Mutating a nanobody against a bacterial pyridoxamine 5'-phosphate oxidase domain protein

The target is a bacterial pyridoxamine 5'-phosphate oxidase N-terminal domain-containing protein.

Target sequence: MTRDQVLEFVKAHPASFMATVDGGEPRVRAMHTALIEPVGLTFCTGVNKDVHRQLVANPSVELAYWDPKTGVQVRVRGEMEHLDDLDLKKRIVNDVFTFLQPVVEQFGYDVLSLFRLAKGTSIVWRAAQGAAPMEVAEF

Starting nanobody, numbered sequentially along the chain: EVQLVESGGGLVQPGGSLRLSCVGSGRTFFSDPTGWYRQAPGQEPEFLARIEFFGFKDYADSVKGRFTISRDLAKSTVYLQMDYLKPEDTAVYYCNAQGDDGTKTAWGQGTQVTVSS

Modelled complex:
Amino acid sequence: MTRDQVLEFVKAHPASFMATVDGGEPRVRAMHTALIEPVGLTFCTGVNKDVHRQLVANPSVELAYWDPKTGVQVRVRGEMEHLDDLDLKKRIVNDVFTFLQPVVEQFGYDVLSLFRLAKGTSIVWRAAQGAAPMEVAEF
Amino acid sequence: EVQLVESGGGLVQPGGSLRLSCVGSGRTFFSDPTGWYRQAPGQEPEFLARIEFFGFKDYADSVKGRFTISRDLAKSTVYLQMDYLKPEDTAVYYCNAQGDDGTKTAWGQGTQVTVSS
């Protein structure tokens, strides 16, 4: 898959499983992809979340996206960029995660943190290809 | 730190409905997966429903289709709508908020639900 093909796959399947590191140990949880753009994959979480602390301490990450209908899995690995961007937080809250509007009205935007995976390695596995090598490409 | 207060329990006839409320405190309540458990005397606690940060909802099979979890983040409140109540639903109902790995938990004091004729 090209970068654009990965972005289109993620648009169709925006729920990720995000793997992070906590003191040398693996952690994983579901994370919805907030923005899927040529600049990368952007995520929004709370500053109190373990994922925030883990990504700040170690930005190394792997995302898994899965389409159960076609048996296609796309993984993207790389390093998260921690973004300090108020306008981007406003954009996400106003356009994507509108359920957060009352939260930010009450508590401000600094209860939220943003992370972006701008580049890395994509790995594609297809159930239909059997023993064929996985597709590995630059993301 | 999250503190939780349940309300809305009471006595109801079989087939009736109740809505439980869980009011959370603190500016980070919105981010914690929040849900409901129940415990009848002499029984293990039973998971019922949970709503997580992105709004994904999870239900126990025993209550799917009868119970509905929802939230109003402006009021820092999570609700459990319970329809078609049965005597088997009689229990103390607890609100629970969990951190990501399950080690940071907050429990409310519980609210009694009694379903009887």

Every structure and binding verdict here is a prediction drawn from a modeled interface, and none is a measurement.

1. What is the verdict on G26H/T28P/F30L/D100Y? Very unfavorable: predicted binding drops sharply, and the starting design remains the reference. In that design, binder F30 lies against target L100, V103, V111 and L112, binder T28 meets target N48, and binder D100 forms a salt bridge with target K49. Tyrosine cannot keep that charge pair, but the variant has no reliable modeled position, and no single mutation can be blamed.

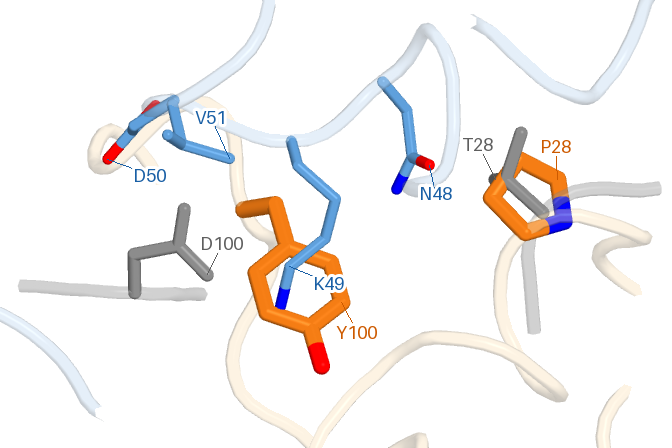
D100Y and T28P overlaid on the reference pose near target N48, K49 and D50, with old side chains gray, new ones orange and target residues blue. The close-ups each come from a single predicted structure, whose polar contacts are dashed; some don't hold up in repeat predictions, and the text doesn't count them.

2. Is the F30P variant a stronger binder than the reference? No, it is predicted to be far weaker. The mutation removes the CDR1 ring that covers the target's hydrophobic patch around V103 and L112, and no dependable complex emerges. Lost nonpolar contact may be responsible, as may proline's restriction of the loop backbone.

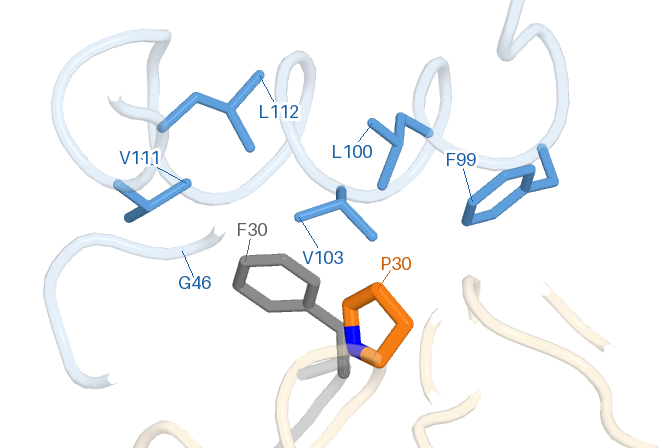
F30P overlaid on the reference pose, with target L100, V103, V111 and L112.

3. Is F30T/P33N/F54L good or bad news for binding? Bad news: predicted binding suffers greatly. The binder gives up both the F30 ring and the CDR2 ring of F54, which rests on target M31, H32 and F97. Binder P33 only grazes target K49, though it may shape CDR1. Smaller side chains plausibly cover the site less well, but the variant's placement is too uncertain to tell.

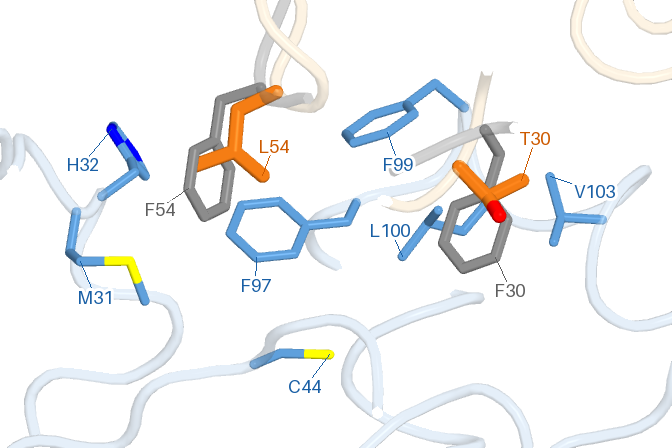
F54L and F30T overlaid on the reference pose, with target M31, H32, F97, L100 and V103.

4. Does S31N tend to improve or spoil binding? It tends to spoil it, according to the prediction. Binder S31 in CDR1 hydrogen-bonds to target N48 and has a backbone hydrogen bond with target K49. Asparagine is also polar, but its longer amide may not fit the same geometry. Its own contacts cannot be assigned with confidence.

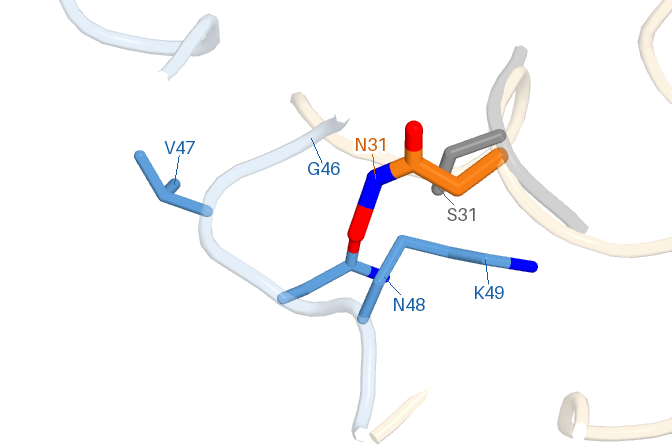
S31N beside target G46, V47, N48 and K49.

5. Does F30Y/F53N/D100E bring about stronger binding than the reference? No, computed binding weakens greatly. Binder F53 in CDR2 normally touches target T45 and L100, so the mutations at 30 and 53 both add polarity at largely nonpolar contacts. Glutamate at binder position 100 keeps the charge that pairs with target K49 but lengthens its reach. Without a trustworthy pose, these effects stay conjectural.

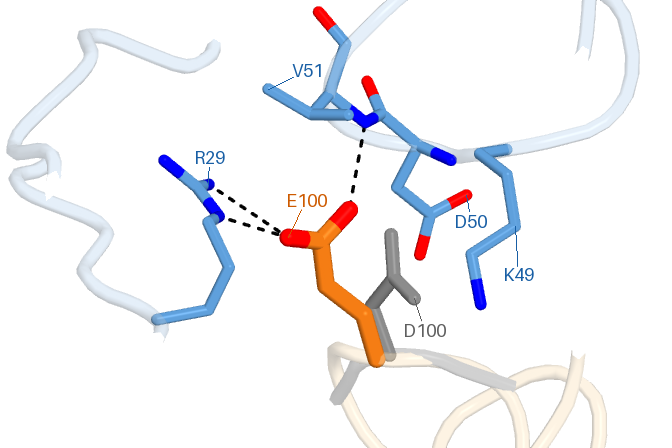
D100E with target R29, K49, D50 and V51.

6. How should G26D/F53L/F54Y be judged for binding? Unfavorably: predicted binding goes down. Binder D26 finds no lasting partner, and L53 only brushes target F99 and L100, where phenylalanine rested on T45 and L100. Binder Y54 keeps target H32 and F97 but loses M31. Thinner CDR2 packing may outweigh a new hydrogen bond between binder T28 and target N48.

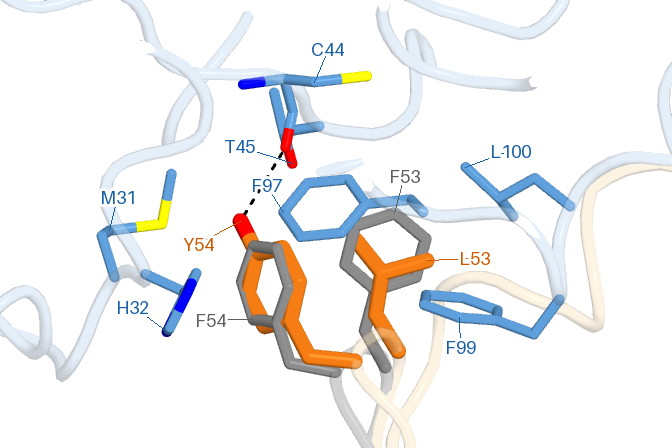
F54Y and F53L among target M31, H32, T45, F97, F99 and L100.

7. Is S31F/F54Y/G99D a stronger binder than the reference? Yes, it is predicted to be stronger, and it becomes the reference. Binder F31 gives up serine's hydrogen bond to target N48, keeps the backbone bond with K49, and spreads over T45, G46, K49 and L112. Binder Y54 retains the old ring's contacts and adds a hydrogen bond to the backbone of target H32, while binder D99 sits near the like charge of target D50. Nearby, binder D32 gains a salt bridge with target K49, and binder F30 trades target L100, V111 and L112 for F107. The new packing and polar bonds plausibly help, although no mutation is isolated.

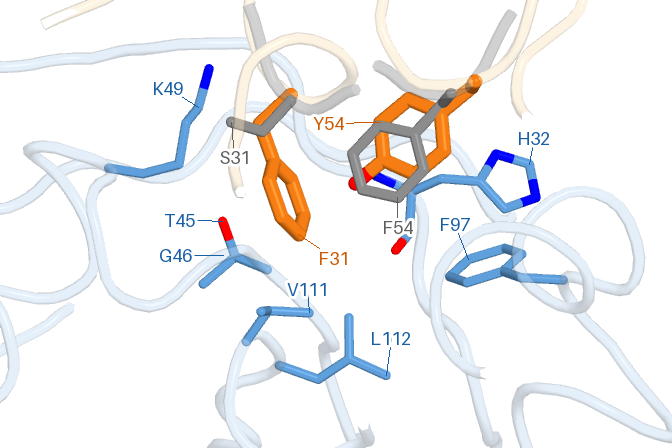
F54Y and S31F with target H32, T45, G46, K49, F97 and L112.

8. What news does F31D bring for binding? Bad news: modeled binding suffers, so F31 stays. Aspartate preserves the backbone hydrogen bond with target K49 but loses the ring's packing, and binder T28 lets go of target N48. Together with S31N, this suggests that a large nonpolar side chain serves this spot better than a midsized polar one, even with a target lysine close by.

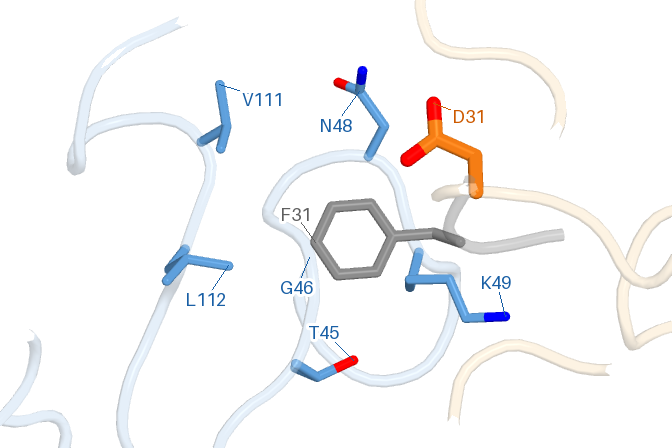
F31D with target T45, G46, N48, K49 and L112.

9. Would F30A/G55Q/T103S/T105N improve or spoil binding? It is predicted to improve it, and all four mutations carry forward. Binder A30 still touches target V103, though no longer F107, and Q55 in CDR2 reaches target F99, where glycine had no partner. In CDR3, S103 keeps the hydrogen bond to target D50, N105 makes no steady contact, and D99 gains a salt bridge with target K49. Credit cannot be divided, but the ring at binder position 30 appears dispensable now, perhaps because F31 covers part of its former patch.

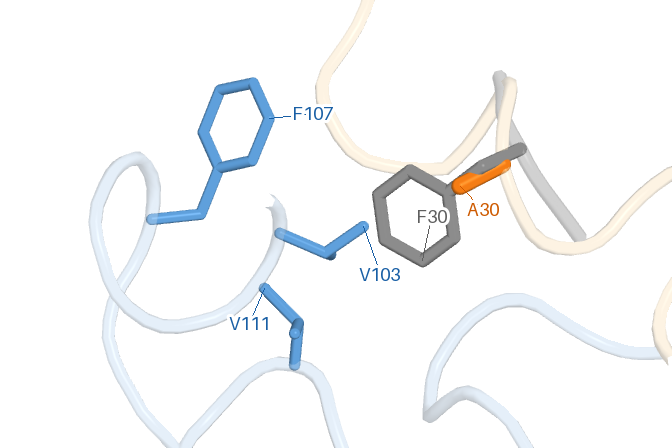
F30A facing target V103, F107 and V111.

10. Does T28F lead to stronger binding than the reference? Yes, stronger binding is predicted, making this the new reference. Threonine touches only target N48, whereas phenylalanine also reaches V47 and V111. Covering these valines with a CDR1 ring is the likely benefit. Other contacts adjust too: binder A74 meets target P102, and binder D99 loses its salt bridge with target K49.

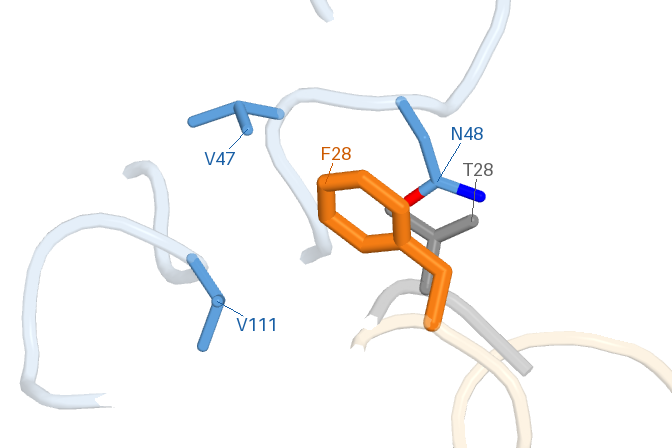
T28F beside target V47, N48 and V111.

11. What verdict does R27V/A30Y/D32Q earn? A very unfavorable one: computed binding falls steeply. Binder V27 loses the arginine's packing against target F107 and V111, and binder Q32 loses the salt bridge with target K49. Binder Y30 does settle against target V103 and F107 and hydrogen-bonds to Q106. Those additions apparently fail to offset the losses, which include the contact between binder F31 and target T45.

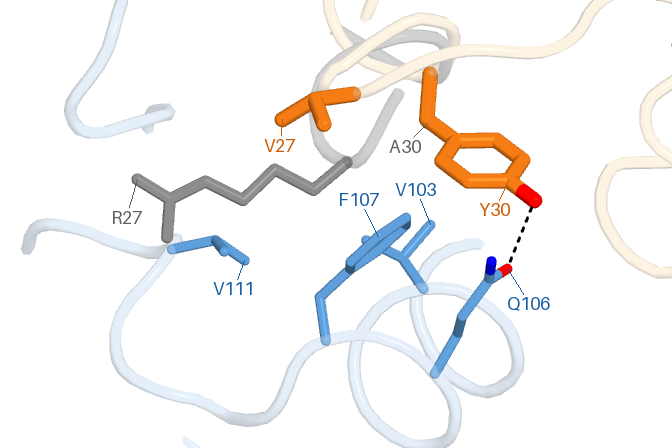
R27V and A30Y with target V103, Q106, F107 and V111.

12. Does the E52D/F56Y/K57T variant bind more strongly than the reference? No, it is predicted to be about equivalent, and the reference stays. Of these CDR2 residues, only F56 even skims the target, at H32, and none of the replacements makes a lasting contact. The positions probably tolerate these mutations because they contribute little to the interface.

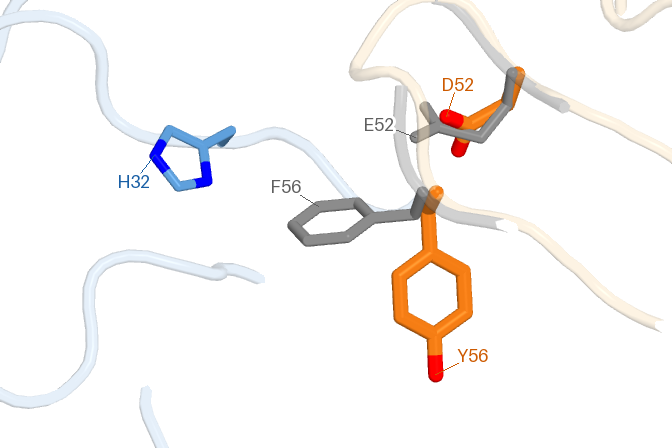
F56Y and E52D shown with target H32.

13. Is R27S/F28L/Y54K welcome or unwelcome news for binding? Unwelcome: predicted binding suffers badly, and the variant cannot be placed reliably. The CDR1 mutations shrink side chains that cover target V47, N48, F107 and V111. In CDR2, a flexible, charged lysine replaces the ring lying against target M31, H32 and F97. Weakening both loops' packing at once could explain the drop.

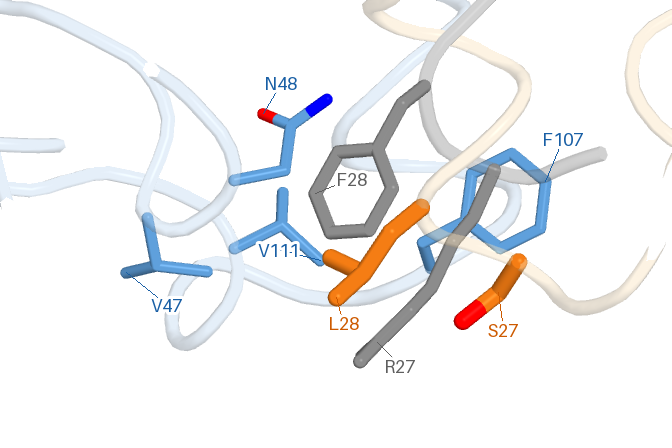
F28L and R27S with target V47, N48, F107 and V111.

14. Does F53W tend to help or harm binding? It is predicted to harm it severely. Tryptophan keeps target F99 and L100 and adds C44 and T45. However, binder F31 loses target T45, binder D32 loses its salt bridge, and the hydrogen bond from binder Y54 moves from the backbone of target H32 to that of C44. The larger ring seems to gain its contacts by disturbing its neighbors.

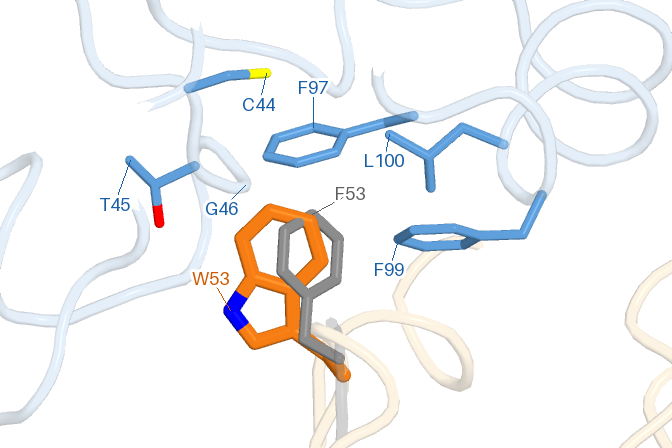
F53W among target C44, T45, F99 and L100.

15. Does R27Y/F31N/Y54R/D100Y produce stronger binding than the reference? No, modeled binding weakens drastically. The binder loses the F31 ring over target T45, G46, V111 and L112, the Y54 ring beside target H32, and the D100 charge that pairs with target K49. Its R27, which leans on target F107, is replaced as well. Any of these could matter, and no settled pose shows what the replacements do.

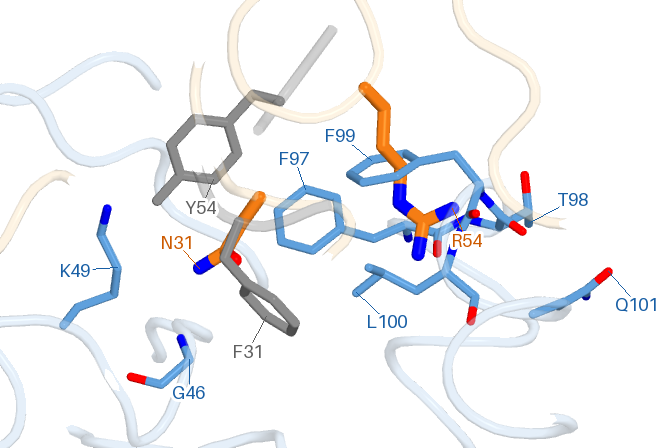
F31N and Y54R overlaid on the reference pose, with target G46, K49, F97, F99 and L100.

16. How does F28A/F53Y/Y54I/Q55H rate for binding? Very unfavorably: predicted binding goes far down. Binder A28 loses the ring's contacts and merely grazes target F107. Binder Y53 and H55 both touch target F99, but position 53 loses target L100, and binder I54 retains only packing with target H32. The nanobody also shifts, consistent with the rings at 28 and 54 helping to hold it in place.

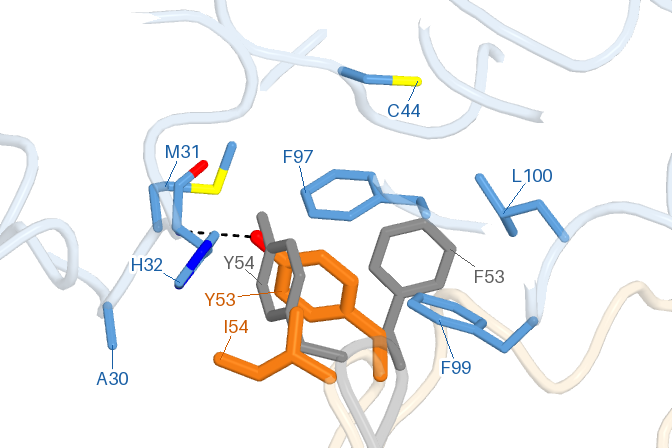
Y54I and F53Y with target M31, H32, F97, F99 and L100.

17. Is G26F/R27K/Y54R/D100S a stronger binder than the reference? No, it is expected to be far weaker. In a shifted pose, binder F26 and K27 find no steady partner, so positive charge alone may not replace R27. Binder R54 touches and hydrogen-bonds to target H32 but loses M31 and F97. Binder S100 lies against target R29, without the former bonds to K49 and D50.

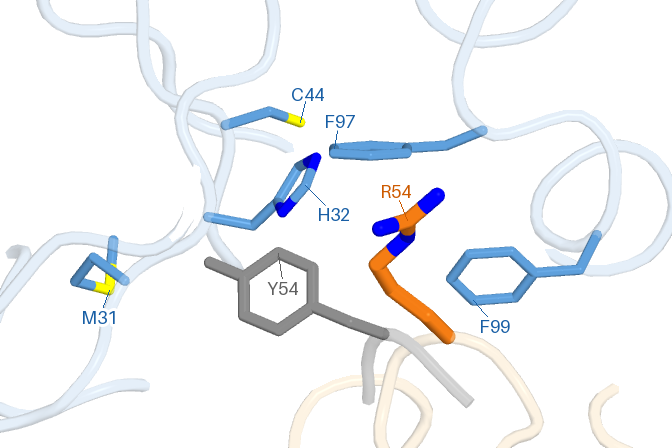
Y54R with target M31, H32, C44, F97 and F99.

The best design is the reference from step 10, which carries T28F/F30A/S31F/F54Y/G55Q/G99D/T103S/T105N. It is predicted to bind far better than the start, with a confidently modeled interface.

Final sequence: EVQLVESGGGLVQPGGSLRLSCVGSGRFFAFDPTGWYRQAPGQEPEFLARIEFYQFKDYADSVKGRFTISRDLAKSTVYLQMDYLKPEDTAVYYCNAQDDDGSKNAWGQGTQVTVSS

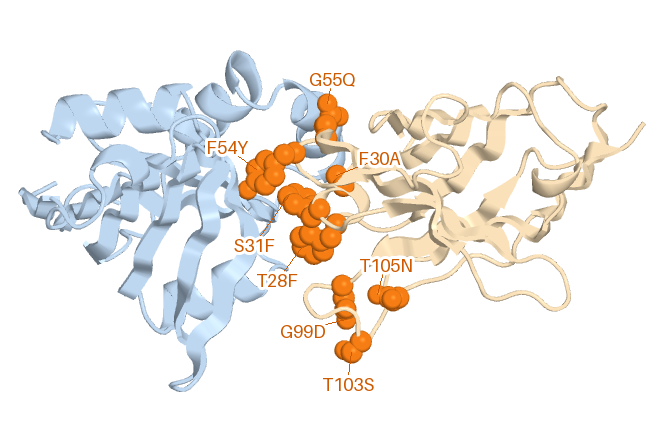
The whole final complex, with the target pale blue, the binder pale orange and side chains that differ from the start as orange spheres.

What does this target want from a binder? The predictions favor aromatic coverage of its largely nonpolar site. In CDR1, that means phenylalanine at 28, against target V47, N48 and V111, and at 31, against target T45, G46, V111 and L112. Single mutations support both choices. In CDR2, they favor phenylalanine at 53, on target F99 and L100, and an aromatic ring at 54, on target M31, H32 and F97, where tyrosine can add a hydrogen bond to the backbone.

Around this core, binder R27 lies along target F107 and V111, binder Q55 meets target F99, and framework L73 and A74 cover target F99, P102 and V103. Acidic binder residues D32 and D100 pair with target K49. These preferences are less certain, since the framework positions are never mutated and the others change only in combinations.

The predictions argue against asparagine or aspartate at binder position 31, tryptophan at 53 and proline at 30, although alanine is tolerated at 30 with F31 present. Combinations that remove the ring at 54, the arginine at 27 or the aspartate at 32 or 100 all fare poorly. Added bulk is favored where it reaches more nonpolar surface while leaving the neighboring aromatic side chains seated.